Substitutions in a minibinder against Glutaredoxin-1

The target is Glutaredoxin-1 from ray-finned fish (Actinopterygii).

Target sequence: MLKLHCSPPVAFGLLRPEFSYFFSEGAKMAQQFVKAEIKGDKVVVFLKPTCPYCVMAEDVLSNYNFKPGHLKCINISEHSEMNAIQDYLLELTGARTVPRVFIGENCIGGGSDVEALHKSGKLEGMLKSIGALQ

Starting binder sequence: SLRRLKRRLRRIARRIERRILRILRRIDKFLLRISKRLVKALQKAQAAGSPAAEKISNLIMDIYRLRQYVWSMEDEVDEFFQEVQAALQ

Predicted complex (target, then binder):
């Protein structure tokens, strides 16, 4: 049985086969993509380059000396499955908006959350605890 | 001895690598500052309904592609110096 997140089309438990087939493939690919990116001891930012909060998050993170490959920004606006990725991010984190910022496998929120952690001094400790900084 | 020379060369290589990566990160931070200015200009152009918004958006995307190129150079530098360290073991 397939349970669709926040989807109103799943009324009375009815799920059409072609609907399940198409969403299952796109959703599985988006899940695999996001999970593969957020592994381990790095910071991952899903973003769109024209988004002001995305630029703010990047600016905050630029204050830290990351090990090579331990800060990764992923431009989803050029990804053919952008909508499926944002839908999975909604399921995973509670929000589909960018930026979506992960320290290791934990989502810390968006640009405002990154800035708040930085200003409070907590962000550096979080980055050090996963071994992302030099 | 050969071991001392290799150790000294490994130390020098790490120093050079750190310097090159610092330069690449400075370039990326400069490009990010340009993106910050362009994003603010995009917001104003969109609010005014200006046709410049499309051109500004395209420029932001071009700057972002340049930043991706810089990140790929950082990866290549890291890989190169890992090979140097291995050769000097």
């Amino acid at each position: 049985m397939l349970k669709l997140h926040c989807s109103p089309p799943v009324a009375f438990g009815l799920l059409r086969p072609e609907f399940s087939y198409f969403f299952s493939e796109g959703a599985k690919m988006a899940q695999q993509f996001v999970k593969a990116e957020i592994k381990g001891d790095k910071v991952v930012v899903f973003l769109k380059p024209t988004c002001p909060y995305c630029v703010m998050a990047e600016d905050v993170l630029s204050n830290y000396n990351f090990k090579p490959g331990h800060l990764k920004c992923i431009n989803i606006s050029e990804h053919s499955e952008m909508n499926a990725i944002q839908d999975y991010l909604l399921e995973l984190t509670g929000a589909r908006t960018v930026p979506r910022v992960f320290i290791g496998e934990n989502c810390i929120g968006g640009g405002s959350d990154v800035e708040a952690l930085h200003k409070s001094g907590k962000l550096e400790g979080m980055l050090k605890s996963i071994g992302a900084l030099q | 001895s050969l071991r001392r020379l290799k150790r000294r060369l490994r130390r020098i290589a790490r120093r050079i690598e750190r310097r090159i990566l610092r330069i690449l990160r400075r370039i990326d931070k400069f490009l990010l500052r340009i993106s910050k200015r362009l994003v603010k200009a995009l917001q104003k152009a969109q609010a005014a309904g200006s046709p410049a918004a499309e051109k500004i958006s395209n420029l932001i995307m071009d700057i972002y592609r340049l930043r991706q190129y810089v990140w790929s150079m950082e990866d290549e530098v890291d890989e190169f110096f890992q090979e140097v360290q291995a050769a000097l073991q």

All structures and binding outcomes here are computational estimates, and none has been measured.

The first candidate makes I60→Y in the binder's second helix, where isoleucine rests against target P49 and T50. Predicted affinity worsens sharply, and the starting design remains the incumbent. The variant has no reliable placement on the target, perhaps because tyrosine is too large for this space.

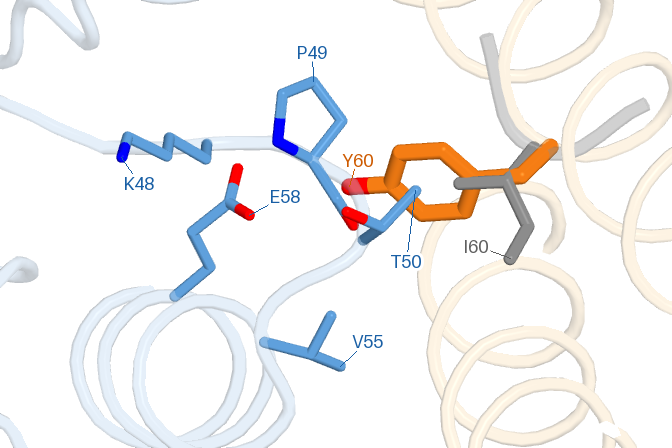
I60→Y overlaid on the earlier pose near target P49 and T50, with the old side chain gray, the new one orange and target residues blue. Throughout, dashed lines are the polar contacts of just the one model drawn; the discussion ignores those that don't recur across predictions.

D78→Q changes a second-helix aspartate that lies against target P68. The variant's affinity is estimated to be far lower than the incumbent's. No dependable bound arrangement emerges. Glutamine is longer and uncharged, so either the compact shape or the negative charge of aspartate may matter.

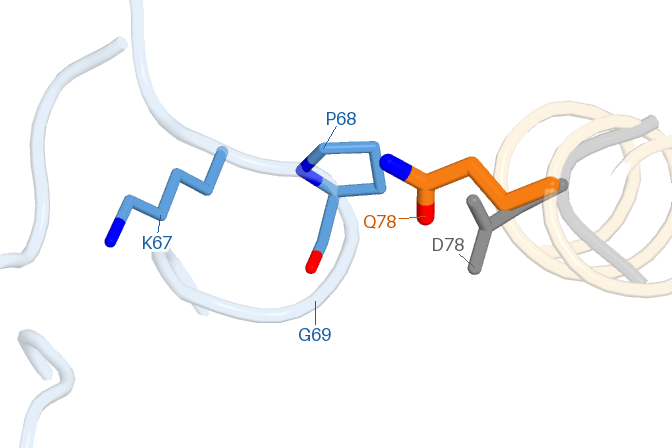
D78→Q overlaid on the earlier pose, beside target K67, P68 and G69.

V39→I enlarges a first-helix valine that touches target T50, P52 and V55. This substitution strengthens the predicted interaction and is carried forward. Isoleucine keeps the same partners, while binder Q43 loses its contact with target P52. The added carbon may fill the space a little more fully.

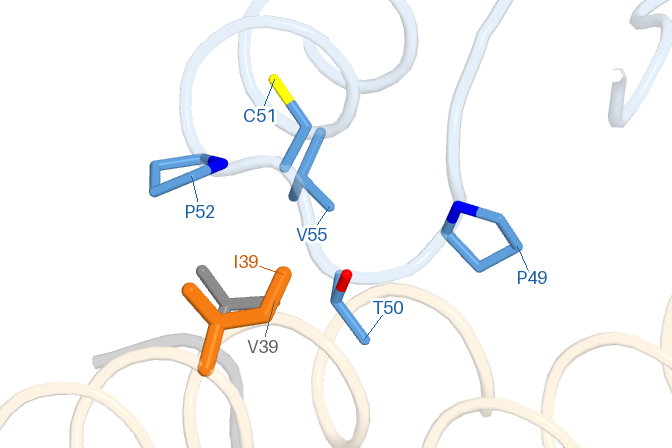
V39→I with target T50, P52 and V55.

Y64→E replaces a second-helix tyrosine lying across target L47, P49 and N75. The variant is predicted to bind far less strongly than the incumbent, and its position becomes uncertain. Glutamate probably cannot cover this largely nonpolar patch as a ring does, and burying its charge would be costly.

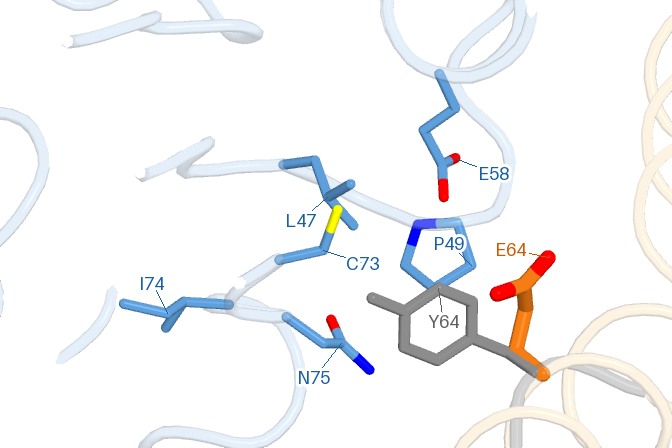
Y64→E overlaid on the earlier pose, near target L47, P49 and N75.

I39→V + A52→E restores valine against target T50, P52 and V55 and changes a second-helix alanine with no lasting target contact. The pair strengthens modelled binding, giving a new incumbent. V39 keeps those partners, binder Q43 regains target P52, and E52 makes no persistent contact. Only A52→E separates this design from the start, so the gain over the start belongs to it, although the contacts do not explain why.

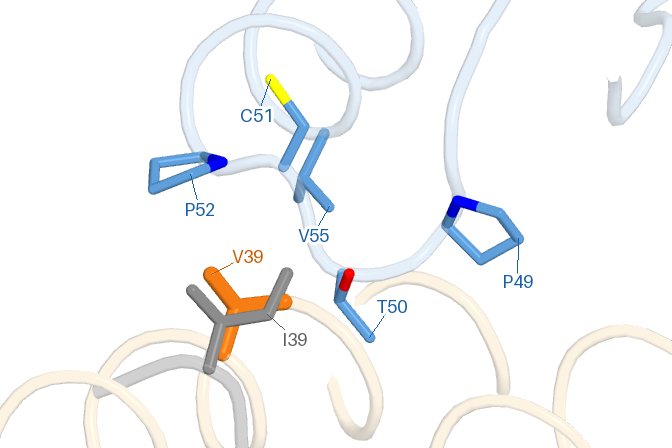
I39→V with target T50, P52 and V55.

R25→P + R67→H changes an arginine on each binder helix. R25 hydrogen-bonds to target N65 and the backbone of F66, while R67 forms a salt bridge with target E58. Following both substitutions, the binder is expected to bind far less tightly, and no convincing complex forms. Proline may disturb the first helix and histidine may break the salt bridge, but this candidate cannot separate the effects.

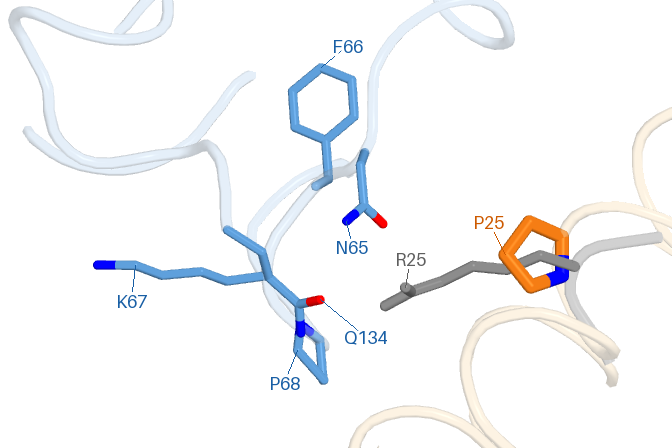
R25→P overlaid on the earlier pose, near target N65 and F66.

D78→I puts a nonpolar side chain in place of the aspartate beside target P68. Computed affinity falls steeply. Isoleucine still touches P68, but binder R25 loses its hydrogen bond to target N65. Since both glutamine and isoleucine fare poorly, contact with the proline seems insufficient, and the charge that both remove may be important.

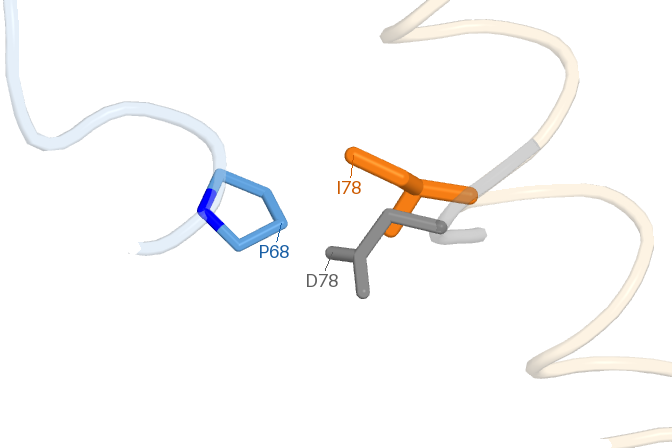
D78→I beside target P68.

R25→P + Q43→Y replaces the arginine bonded to target N65 and F66 and the first-helix glutamine touching target P52. Affinity is estimated to be far below the incumbent's. Y43 still meets P52, but P25 has no stable partner, and binder D78 comes away from target P68. Lost hydrogen bonds and a helix strained by proline are plausible causes, though a cost from tyrosine cannot be excluded.

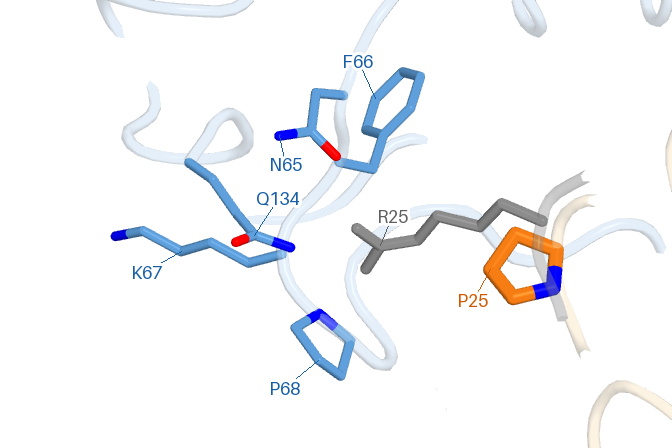
R25→P with target N65, F66 and P68.

L32→N changes a first-helix leucine that leans on target E58 and D59 in the incumbent. The substitution greatly weakens the predicted interaction, leaving no trustworthy bound structure. Although these neighbours are acidic, leucine probably covers their carbon portions, a job poorly suited to a polar amide.

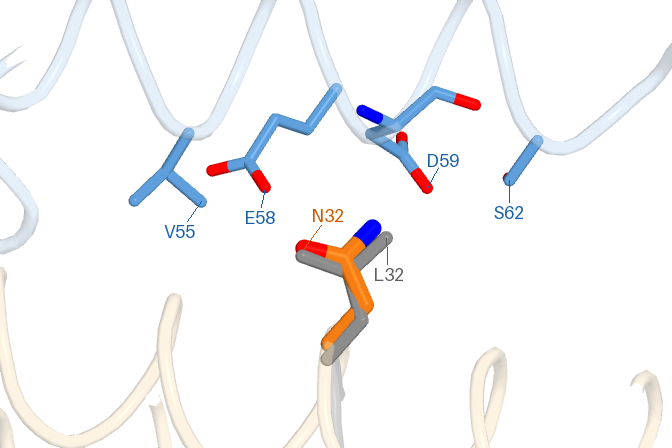
L32→N overlaid on the earlier pose, near target V55, E58, D59 and S62.

L42→M exchanges the first-helix leucine touching target T50 for an unbranched, more flexible side chain. The variant is modelled as binding less strongly than the incumbent. Methionine still reaches T50, but binder V39 loses target V55, suggesting a shift in the neighbouring packing.

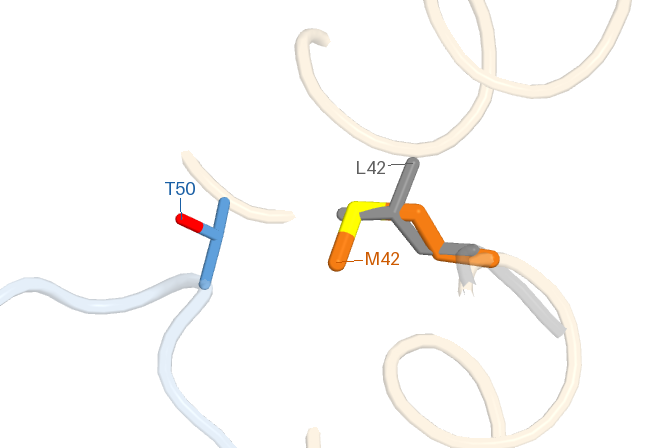
L42→M beside target T50.

I60→V trims a carbon from the side chain set against target P49 and T50. The effect on predicted binding is a large loss, and the binder cannot be placed reliably. With both smaller valine and larger tyrosine disfavored, this position appears to need a close fit.

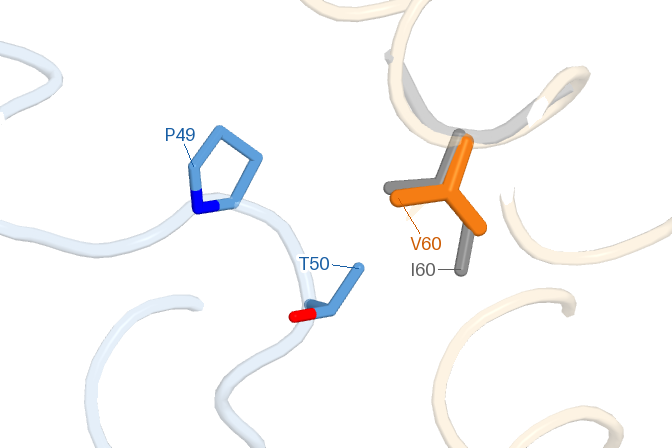
I60→V overlaid on the earlier pose, beside target P49 and T50.

L21→S alters a first-helix leucine that only grazes target P68 and Q134. After this substitution, the binder is expected to hold the target far less tightly, with no well-defined complex. Such light contacts hardly explain the loss. Leucine may also support the binder's own helices in a way that small, polar serine cannot.

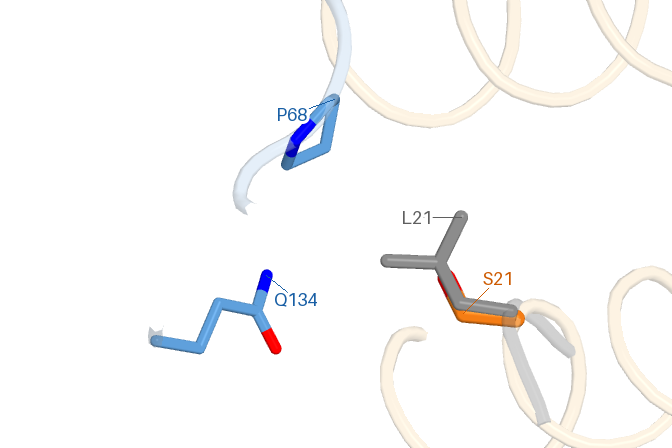
L21→S overlaid on the earlier pose, near target P68 and Q134.

V39→A + Q43→N shortens the valine on target T50, P52 and V55 and the glutamine on target P52. Predicted affinity worsens greatly. A39 merely brushes V55, and N43 has no consistent contact. The shorter side chains probably leave this patch uncovered, but their individual shares of the loss are unknown.

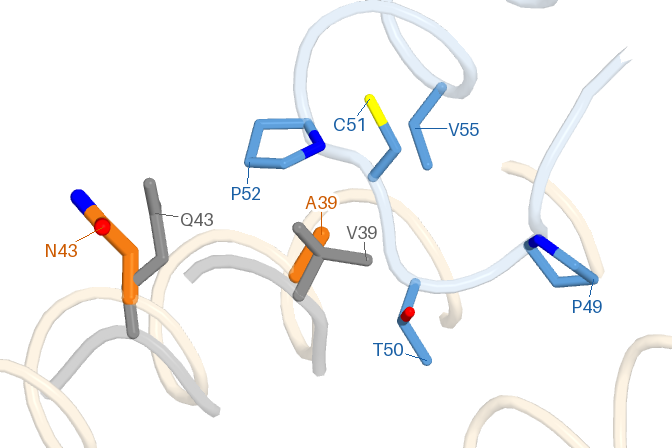
V39→A + Q43→N with target T50, P52 and V55.

Q43→V + I60→Y changes the glutamine against target P52 and the isoleucine against target P49 and T50. Estimated affinity is much lower than the incumbent's, and the bound geometry is uncertain. I60→Y alone is very damaging in the starting design and could account for this, so little can be concluded about valine at 43.

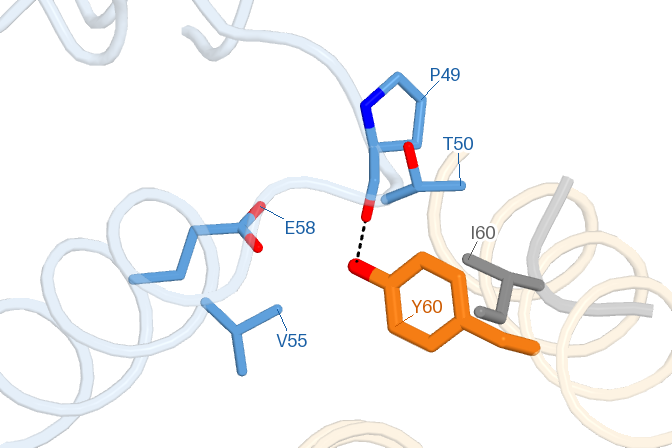
I60→Y with target P49, T50, V55 and E58.

R67→H, now on its own, replaces the arginine paired with target E58. It severely weakens the computed interaction, and no credible placement remains. Histidine is shorter and mostly uncharged at neutral pH, so it probably cannot sustain the salt bridge.

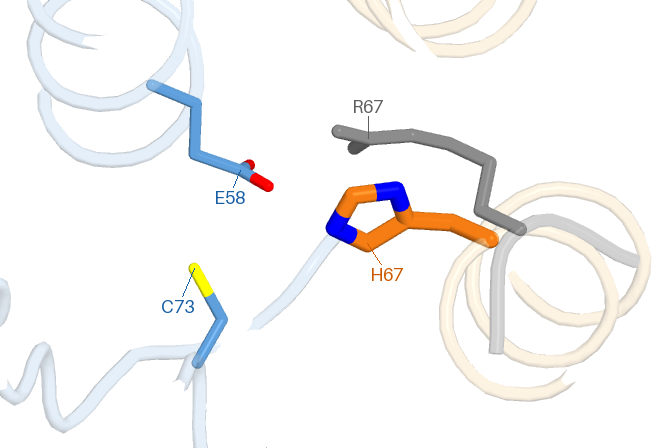
R67→H overlaid on the earlier pose, near target E58 and C73.

D75→I replaces a second-helix aspartate in marginal contact with target P68 and G69. The variant is predicted to bind more strongly and becomes the incumbent, retaining E52. I75 settles against G69, binder L21 now rests on target P68, and binder R25 adds a hydrogen bond to target Q134. Exchanging a charge for a nonpolar surface may let both helices sit closer to this loop.

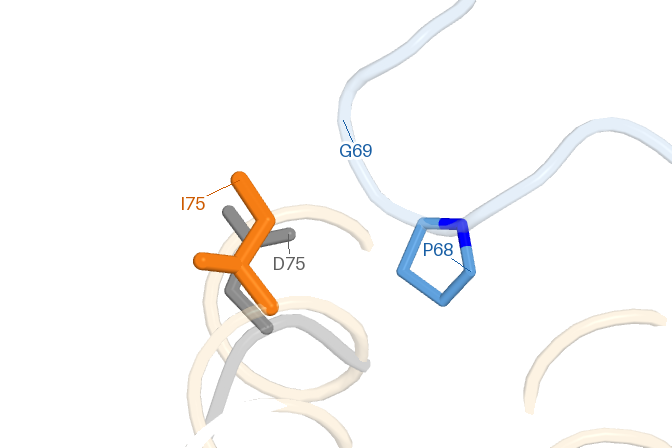
D75→I with target P68 and G69.

M61→Y changes a second-helix methionine touching target P49. It leaves predicted binding about as it is, and the incumbent stays. Tyrosine contacts target P49 and T50 and hydrogen-bonds to target S77. Target E78 gains a hydrogen bond from binder Q68 but loses its salt bridge with binder R65, so the gains and the loss may cancel.

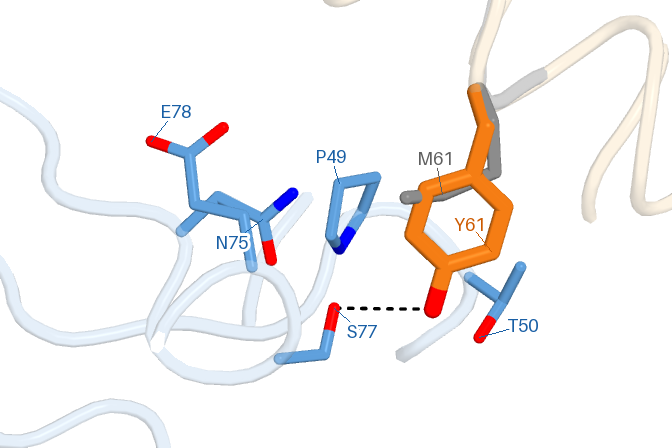
M61→Y with target P49, T50, S77 and E78.

L42→M is tried on the incumbent carrying I75, again replacing the leucine against target T50. This binder is expected to bind about as tightly as the incumbent, which is retained. As before, methionine keeps T50 while binder V39 loses target V55. These contacts do not explain the milder outcome, and methionine offers no advantage in either background.

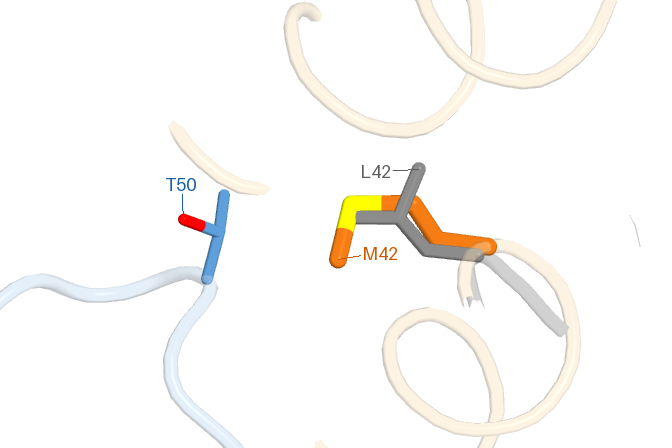
L42→M next to target T50.

The best design overall carries A52→E + D75→I. It is predicted to bind far better than the start, and its interface is modelled with confidence.

Final binder sequence: SLRRLKRRLRRIARRIERRILRILRRIDKFLLRISKRLVKALQKAQAAGSPEAEKISNLIMDIYRLRQYVWSMEIEVDEFFQEVQAALQ

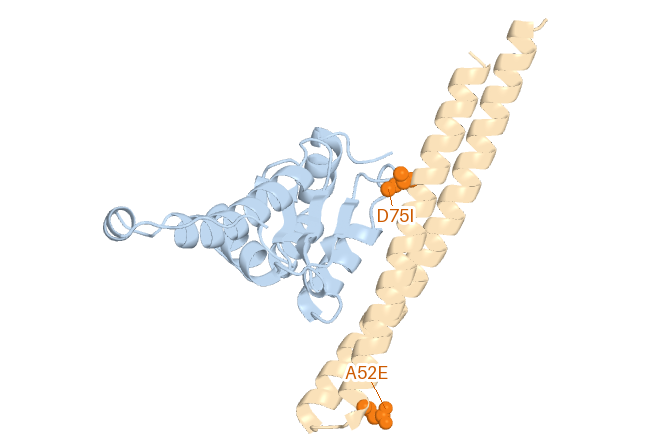
The final complex, with the target pale blue, the binder pale orange and the side chains from A52→E + D75→I as orange spheres.

The predictions favor closely fitted, mostly nonpolar side chains over target P49, T50, P52 and V55. Binder position 60 prefers isoleucine to both valine and tyrosine, position 39 accepts valine or isoleucine, and leucine is the safer choice at 42. Shortening 39 and 43 together is disfavored, as is making L32 polar or exchanging the ring of Y64 for an acid. Position 61 tolerates tyrosine without benefit.

Among polar contacts, the predictions favor a long, positive side chain at binder position 67 to meet target E58. The best design also retains salt bridges from binder K36 to target D59 and from binder R65 to target E78, and binder W71 lies on target C73, though none of these binder positions is tested directly.

Along the target loop from N65 to G69, the predictions favor nonpolar L21 and I75 on the binder, with aspartate at 78 over glutamine or isoleucine. Binder R25 supplies hydrogen bonds here, and proline in its place looks best avoided, although it is tried only in pairs. Glutamate at binder position 52 is favored over alanine despite having no lasting contact with the target.